# Minibinder variants against a His/Gly/Thr/Pro-type tRNA ligase C-terminal domain

The target was a His/Gly/Thr/Pro-type tRNA ligase C-terminal domain-containing protein from uncultured Campylobacter sp., possibly a single domain of it.

Target sequence: AIESSHDERGCVWPRELAPFELEIIISNHKDAAAVEFAEKLYEQCRERGIRVLLDDRAERFGVKMNDFELMGFPYAVLAGKALAEGSVEFITRAGLKRQSVSADEILKFIEKKLAEKN

Starting binder sequence: SDEIIDELIRIVRIIAKIAPGPPGYIARLALKFLERYRKEGSPEARERYAPIIILLLRELADEIRRARRSQ

Co-folded model of the target and the binder:
């Protein structure tokens, strides 16, 4: 079986075969609160055996989003300005759908999404 | 240079074949982009792949170090 396929935006993986299930993206690498949150969430996901990639590069948000699309992982969490209000964005790569999720609930939300059969 | 890329592909392919767990699947992904980079004649497309390759190779090195520490 083919490990991957692609569309005009990048790779498309069957979820169970994706090298990473989740990408955590720091919207602004200069936002210390976002960096701290993202690093903590990354380690929490690792502890639970989730295949997770942290994009902590000093790059513009648009570049990071394009790289996410190109790599083709099924989900992402954006750690950005919404953290000041206690929330993060959860992205489903299929359709690039975004959902606002409470920062306190994001780990449970991730686990729920990864347990779904799609 | 092509020689450097070919050597990276050789090394990463070995890791992708033999490493269990996270180093293995990261290496397989990195190999995919390295092979695309190697085959691509367009400077524009190469420019797109290089940053992704660097990110994945960084992550691969981190995972290898983690695996060694857990032993």
């Amino acid at each position: 079986a083919i490990e991957s396929s692609h569309d005009e935006r990048g790779c498309v993986w069957p979820r169970e075969l994706a090298p990473f299930e989740l990408e955590i993206i720091i919207s602004n690498h200069k936002d210390a609160a976002a960096v701290e949150f993202a690093e903590k969430l990354y380690e929490q996901c690792r502890e639970r055996g989730i295949r997770v990639l942290l994009d902590d590069r000093a790059e513009r948000f648009g570049v990071k989003m394009n790289d996410f699309e190109l790599m083709g992982f099924p989900y992402a969490v954006l750690a950005g300005k919404a953290l000041a209000e206690g929330s993060v964005e959860f992205i489903t790569r299929a359709g690039l759908k975004r959902q606002s999720v409470s920062a306190d609930e994001i780990l449970k939300f991730i686990e729920k999404k990864l347990a779904e059969k799609n | 240079s092509d020689e450097i890329i070919d050597e990276l592909i050789r090394i990463v392919r070995i890791i992708a074949k033999i490493a269990p767990g996270p180093p293995g699947y990261i290496a397989r992904l990195a190999l995919k982009f390295l092979e695309r980079y190697r085959k691509e004649g367009s400077p524009e497309a190469r420019e797109r792949y290089a940053p992704i390759i660097i990110l994945l190779l960084r992550e691969l090195a981190d995972e290898i170090r983690r695996a060694r520490r857990s032993q």

All structures and binding outcomes here were computed, and none was measured in an experiment.

## F33->W

The replacement F33->W ranked worse than the starting binder. F33, in the binder's second helix, had rested against the target's helical residues L70 and M71. The variant could not be placed reliably on the target, perhaps because the larger indole ring was hard to accommodate in this setting.

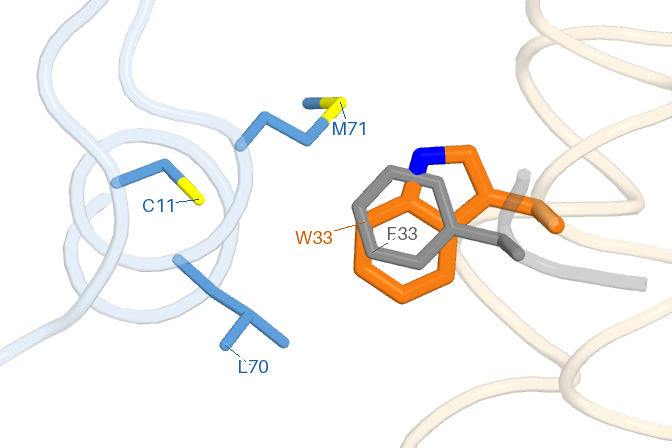
F33->W beside target C11, L70 and M71, with the old side chain in gray, the new one in orange and target residues in blue. These views use one predicted model apiece and draw its polar contacts as dashes; the description keeps to bonds found in a majority of the models.

## E59->Q

E59->Q was predicted to be helpful and became the parent sequence. In the binder's third helix, E59 had hydrogen-bonded to target Y42 and lain against L53. Glutamine contacted both L53 and L54 of that target strand and hydrogen-bonded to the L54 backbone, while binder E63 took over the bond to Y42. A neutral amide can both donate and accept hydrogen bonds, which probably suited the strand better than a carboxylate.

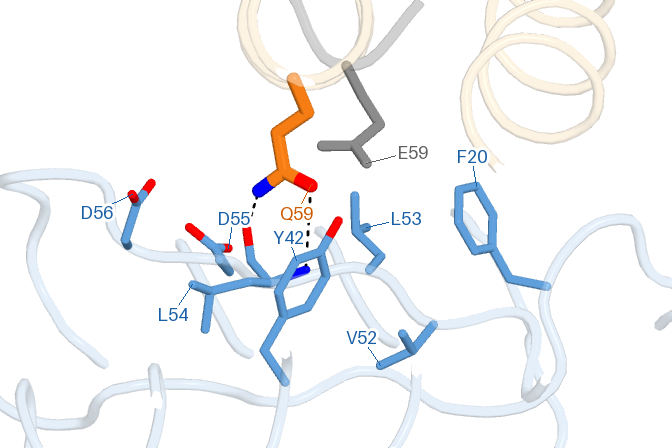
E59->Q with target Y42, V52, L53 and L54.

## P22->W/L56->F

P22->W/L56->F ranked far worse than the parent sequence. Binder P22, in the second helix, had only grazed target R46, and binder L56, in the third, had leaned on target L53. No dependable binding arrangement emerged. Either aromatic ring may have crowded the interface, but their effects could not be separated.

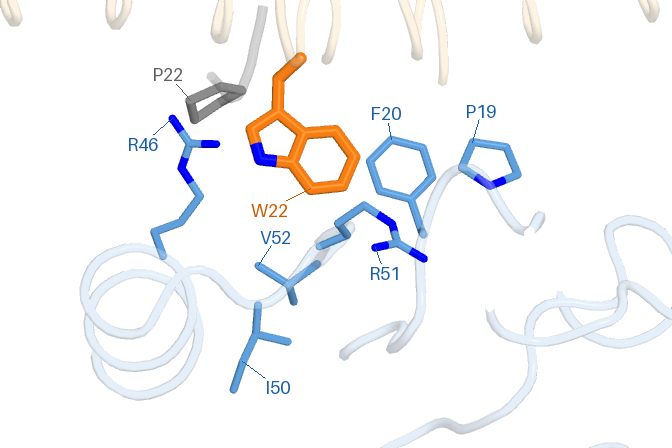
P22->W near target F20, R46 and R51.

## R48->G

With R48->G, the design was expected to be a much weaker binder. R48, in the third helix, had lain against target L70, and without it the modelled placement became uncertain. Glycine both removes that contact and favors helices poorly, so either effect could have been responsible.

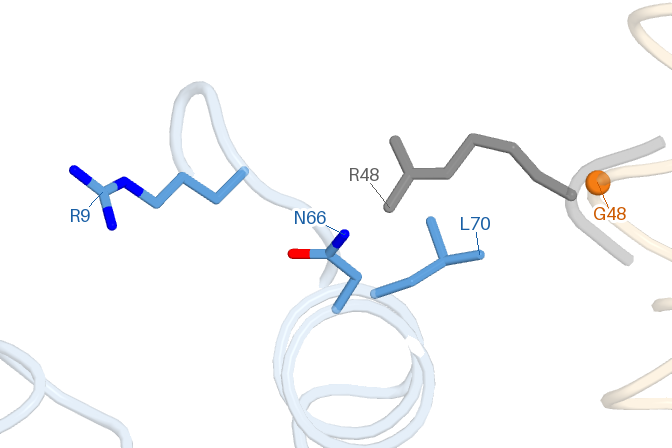
R48->G near target R9, N66 and L70.

## K32->R/R48->N

The pair K32->R/R48->N was predicted to be very harmful, and it yielded no trustworthy complex. Binder K32, in the second helix, had touched target W13, and arginine preserved its charge. Asparagine at binder position 48 offered much less reach toward target L70. That echoed the glycine result, although the replacement at 32 may also have contributed.

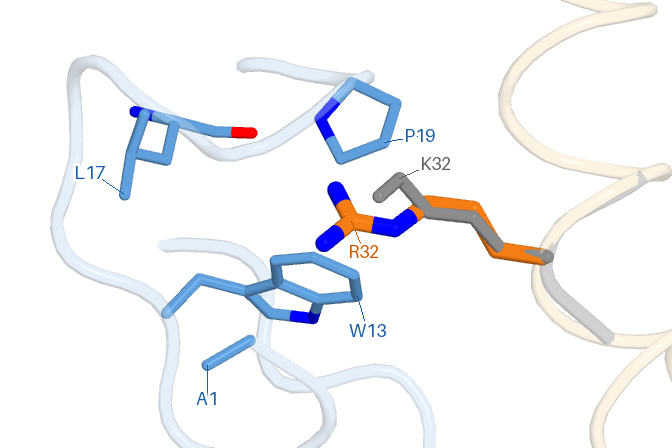
K32->R, laid onto the earlier design's pose, near target W13, L17 and P19.

## E63->R

E63->R ranked far worse. The glutamate, in the binder's third helix, had formed a hydrogen bond with target Y42 and a salt bridge with target R46. Reversing its charge beside R46 plausibly turned attraction into repulsion, though the variant's position was too uncertain to show this.

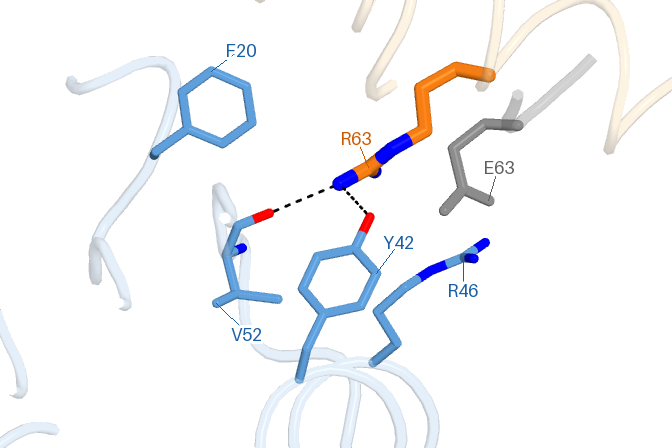
E63->R with target F20, Y42 and R46.

## K32->L/R66->K

A much weaker binder was expected from K32->L/R66->K. Binder K32 had contacted target W13. Binder R66, late in the third helix, had formed a salt bridge with target E43 while lying against R46 despite their like charges. Lysine retains the charge but lacks the flat guanidinium group that lets arginines stack. With two replacements and no reliable structure, the cause remained open.

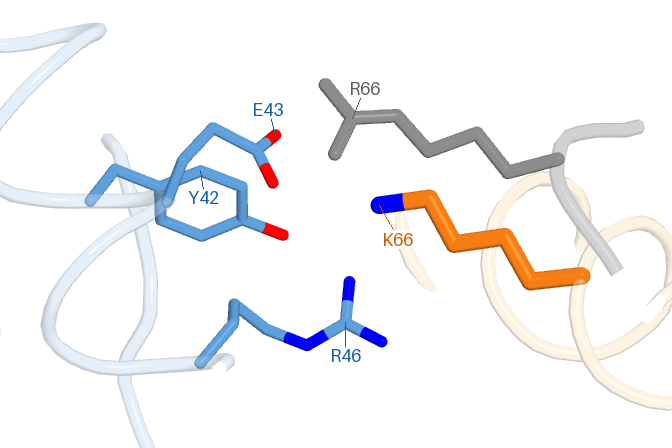
R66->K beside target Y42, E43 and R46.

## L29->V/P51->G

L29->V/P51->G ranked better and was carried forward as the parent sequence. In the binder's second helix, L29 had contacted target loop residues P19, F20 and F73, and the shorter valine kept P19 and F73. Binder position 51 only brushed target R57 before and after, but removing a proline may have relaxed the third helix. Binder Q59 also gained hydrogen bonds to target Y42 and the V52 backbone. Neither replacement could be credited alone.

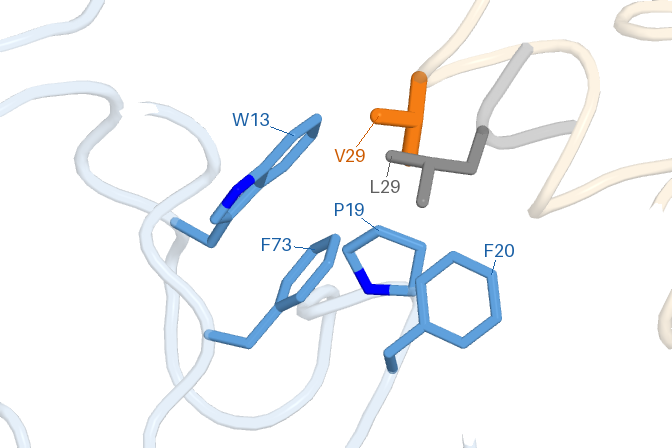
L29->V among target W13, P19, F20 and F73.

## I26->T

The variant I26->T was expected to be a stronger binder, and it became the new parent sequence. Both side chains sat against target F20 from the binder's second helix, threonine being smaller and more polar but similarly branched. Elsewhere, binder E63 lost its salt bridge with target R46. These contacts did not explain the gain.

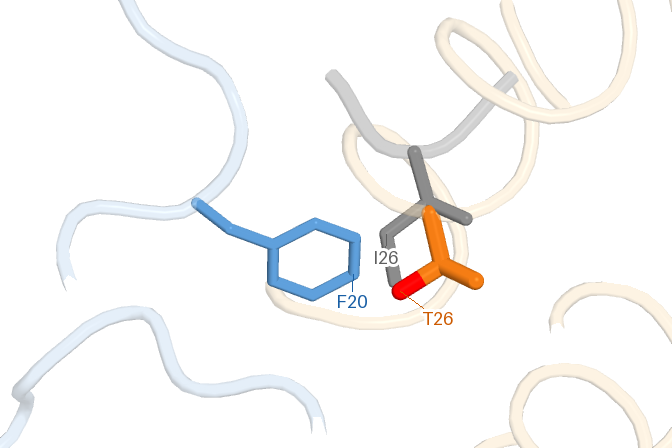
I26->T against target F20.

## G51->A/R66->I

G51->A/R66->I was predicted to be harmful. In the parent sequence, the backbone of binder G51 now hydrogen-bonded to target R57, whereas alanine made only marginal contact. Isoleucine at binder position 66 gave up the salt bridge with target E43 and scarcely reached R46. Either loss could have mattered. Binder R48 gained a salt bridge with target D67 but also approached the like-charged R57.

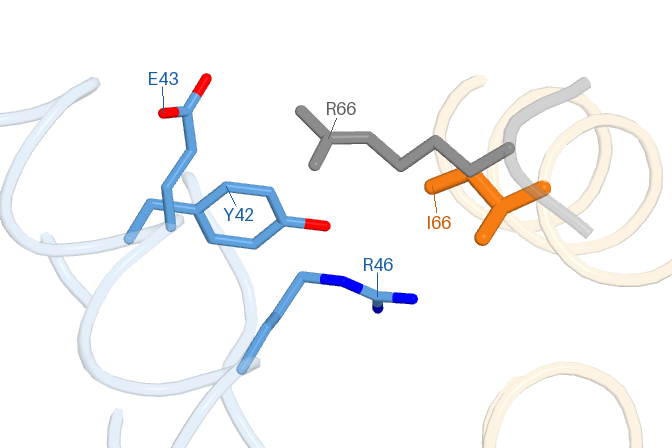
R66->I near target Y42, E43 and R46.

## R36->Y/R66->Q

Combining R36->Y/R66->Q gave a variant that ranked far worse. Binder R36, in the second helix, had been only loosely in touch with target C11 and L70, and tyrosine settled against C11. Binder Q66 hydrogen-bonded to target R46 but could not form the salt bridge with E43. The lost charge pair was a plausible cause, although the tyrosine could not be excluded.

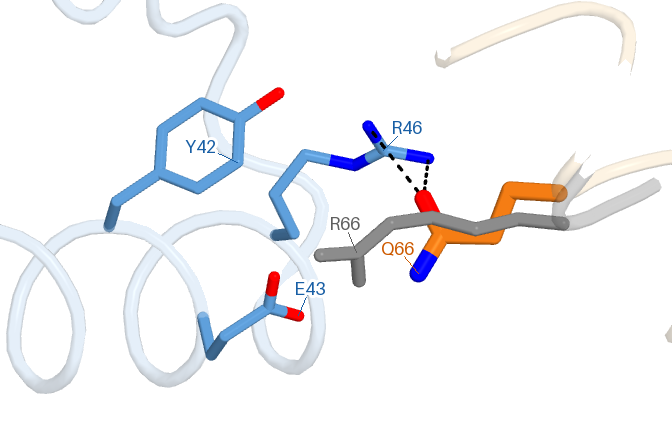
R66->Q with target Y42, E43 and R46.

## Y25->Q/L55->Y

For Y25->Q/L55->Y, the prediction was a much weaker binder with no well-defined placement. Binder Y25, in the second helix, had covered target P19, F20 and R51, while binder L55, in the third, had fitted against target L53, D55 and R57. The variant removed a broad aromatic surface from one site and added bulk to the other, and either could have disturbed the fit.

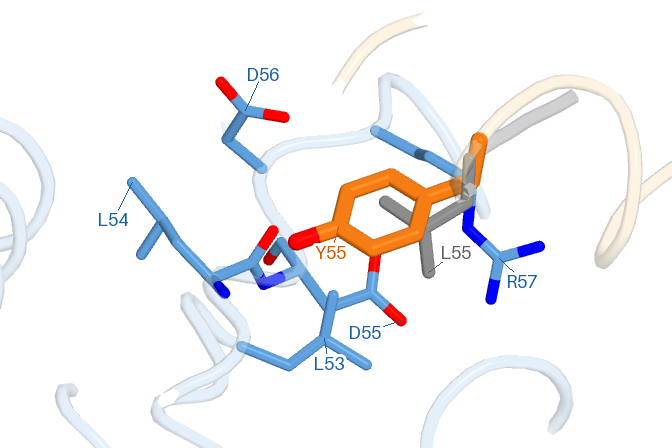
L55->Y, laid onto the earlier design's pose, near target L53, D55 and R57.

## F33->W/D62->R

F33->W/D62->R ranked better and took over as the parent sequence. Binder W33 kept the phenylalanine's contacts with target L70 and M71. In the third helix, binder D62 had hardly reached target Y42, but arginine lay along Y42 and L54 and formed a salt bridge with target D56. Elsewhere, binder P22, L55 and Q59 gained contacts with target R46, M71 and F20, respectively, while binder V29 and Y49 lost some.

The arginine's reach and charge offered the likeliest explanation, since F33->W alone had ranked worse. That test used the starting sequence, however, so the tryptophan's role here remained unresolved.

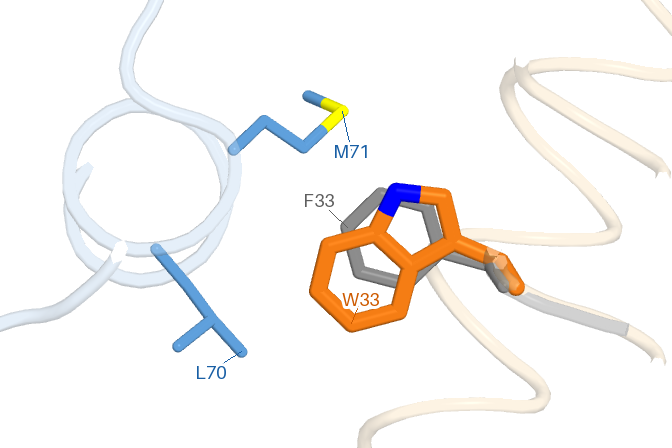
F33->W against target L70 and M71.

## R68->L

R68->L was predicted to be harmless but brought no gain, so it was not kept. Near the end of the binder's third helix, neither side chain made lasting contact with the target.

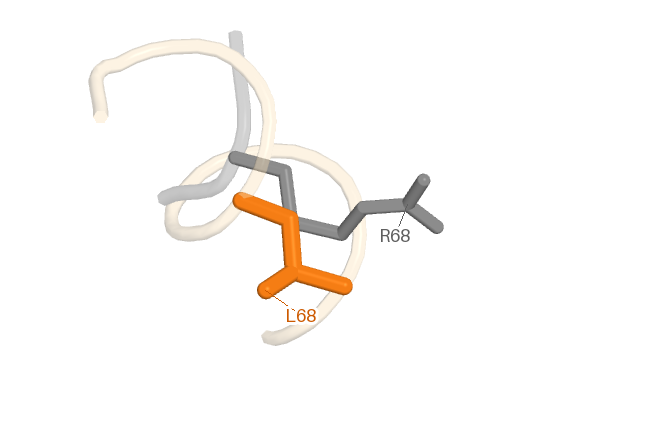
R68->L, with no target residue close enough to be drawn.

## Y37->L

The variant Y37->L ranked about level with the parent sequence, which was retained. Neither residue at this second-helix position engaged the target consistently, so the aromatic ring appeared dispensable.

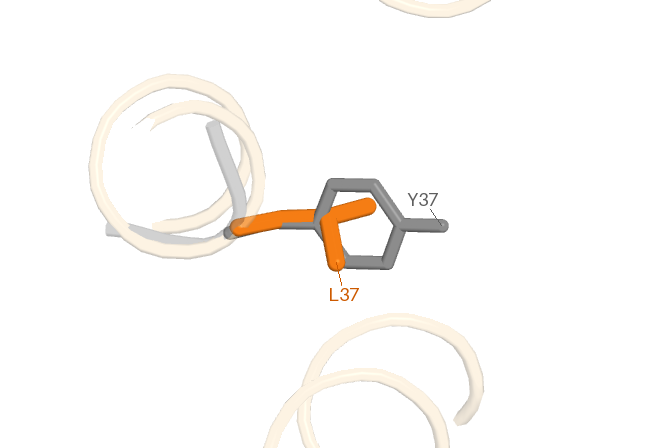
Y37->L, with no target residue near enough to show.

## E63->W

E63->W was predicted to be very harmful. By now binder E63 only skimmed target F20, Y42 and R46. Tryptophan pressed against R46, but binder P22 lost its contact with that residue, and binder Q59 lost its hydrogen bond to the target V52 backbone. Together with E63->R, this suggested that large side chains at 63 disrupted the surrounding interface.

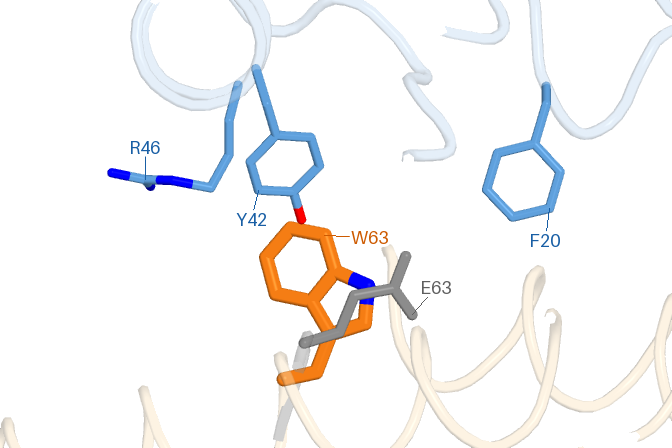
E63->W beside target F20, Y42 and R46.

## K32->M

K32->M left the ranking essentially unchanged and was not adopted. The binder's lysine had most recently touched target I2, whereas methionine rested on target W13. One nonpolar contact seemed to substitute for another, with no evident need for the charge.

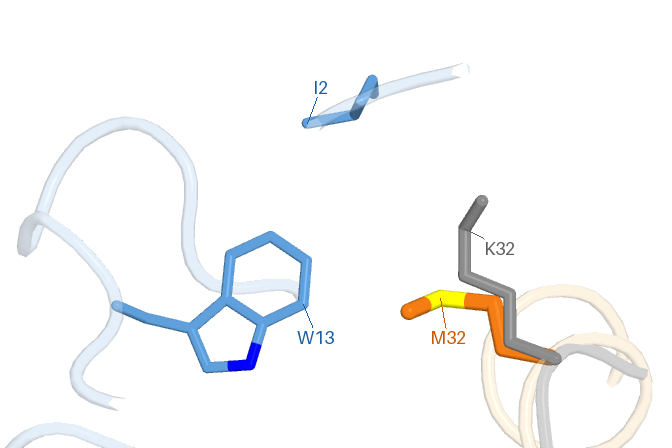
K32->M near target I2 and W13.

## T26->A/L55->F

The variant T26->A/L55->F was expected to be a far weaker binder. Binder A26 still met target F20, and binder F55 kept the leucine's partners, target L53, D55, R57 and M71. However, the binder lost the G51 backbone bond to target R57, along with the contacts of P22 with target R46 and of L56 with target L53. It gained others through V29 and L56. The ring may have shifted the third helix, though the alanine's share was unknown.

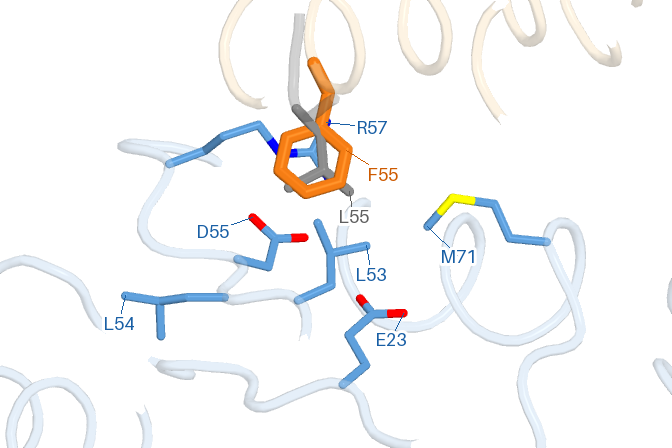
L55->F among target L53, D55, R57 and M71.

## E3->R

E3->R was predicted to be neutral, and the parent sequence stood. This position in the binder's first helix had no persistent target contact with either charge.

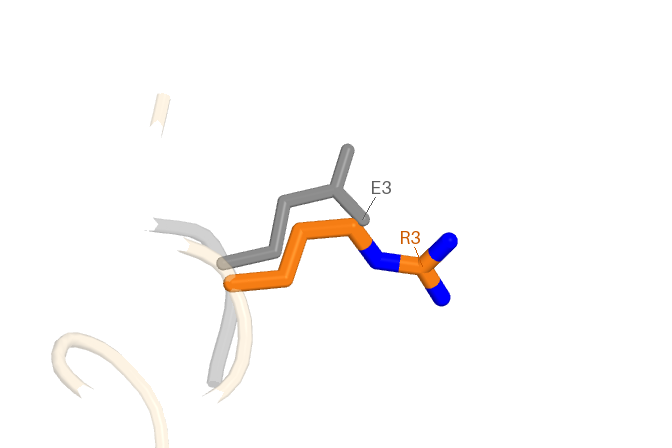
E3->R, with no target residue within drawing range.

## Final design

The best design carried I26->T/L29->V/F33->W/P51->G/E59->Q/D62->R. It ranked far better than the starting binder, and its interface was predicted with confidence.

Final binder sequence: SDEIIDELIRIVRIIAKIAPGPPGYTARVALKWLERYRKEGSPEARERYAGIIILLLRQLAREIRRARRSQ

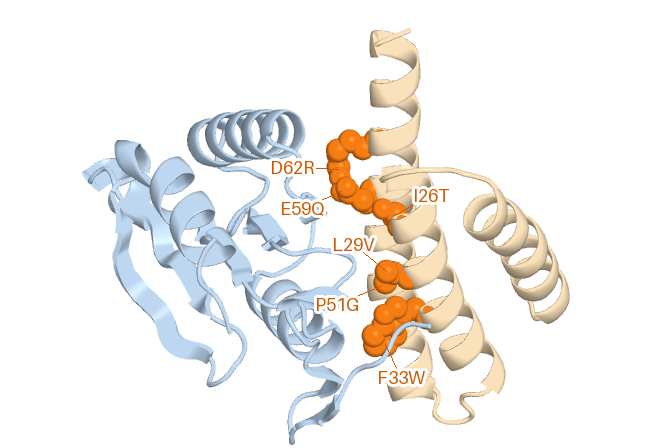
The final complex, with the target in pale blue, the binder in pale orange and side chains that differ from the start as orange spheres.

## What the predictions favored

The binder's second and third helices carried the interface. Along the target strand, the predictions favored a neutral amide at binder position 59, bonding to Y42 and the backbone of V52 and L54. The best design also had arginines at 58 and 62 paired with target D56, and at 66 paired with target E43. Every variant that replaced R66 ranked worse, though each carried another replacement.

Nonpolar contacts completed the site. Binder Y25, T26 and V29 covered the target's P19 and F20 loop, where the smaller threonine was preferred to isoleucine at 26. An aromatic residue at 33, the long R48 side chain and I52 met the target helix bearing L70 and M71. Binder L55 and L56 lay against target L53, and glycine at 51 accompanied a backbone bond to target R57.

The clearest things to avoid were glycine at binder position 48 and arginine or tryptophan at 63. Paired replacements also cautioned against asparagine at 48, loss of Y25 and aromatic residues at 22, 55 or 56. Binder positions 3, 37 and 68, and methionine at 32, were tolerant choices that offered no predicted gain in binding.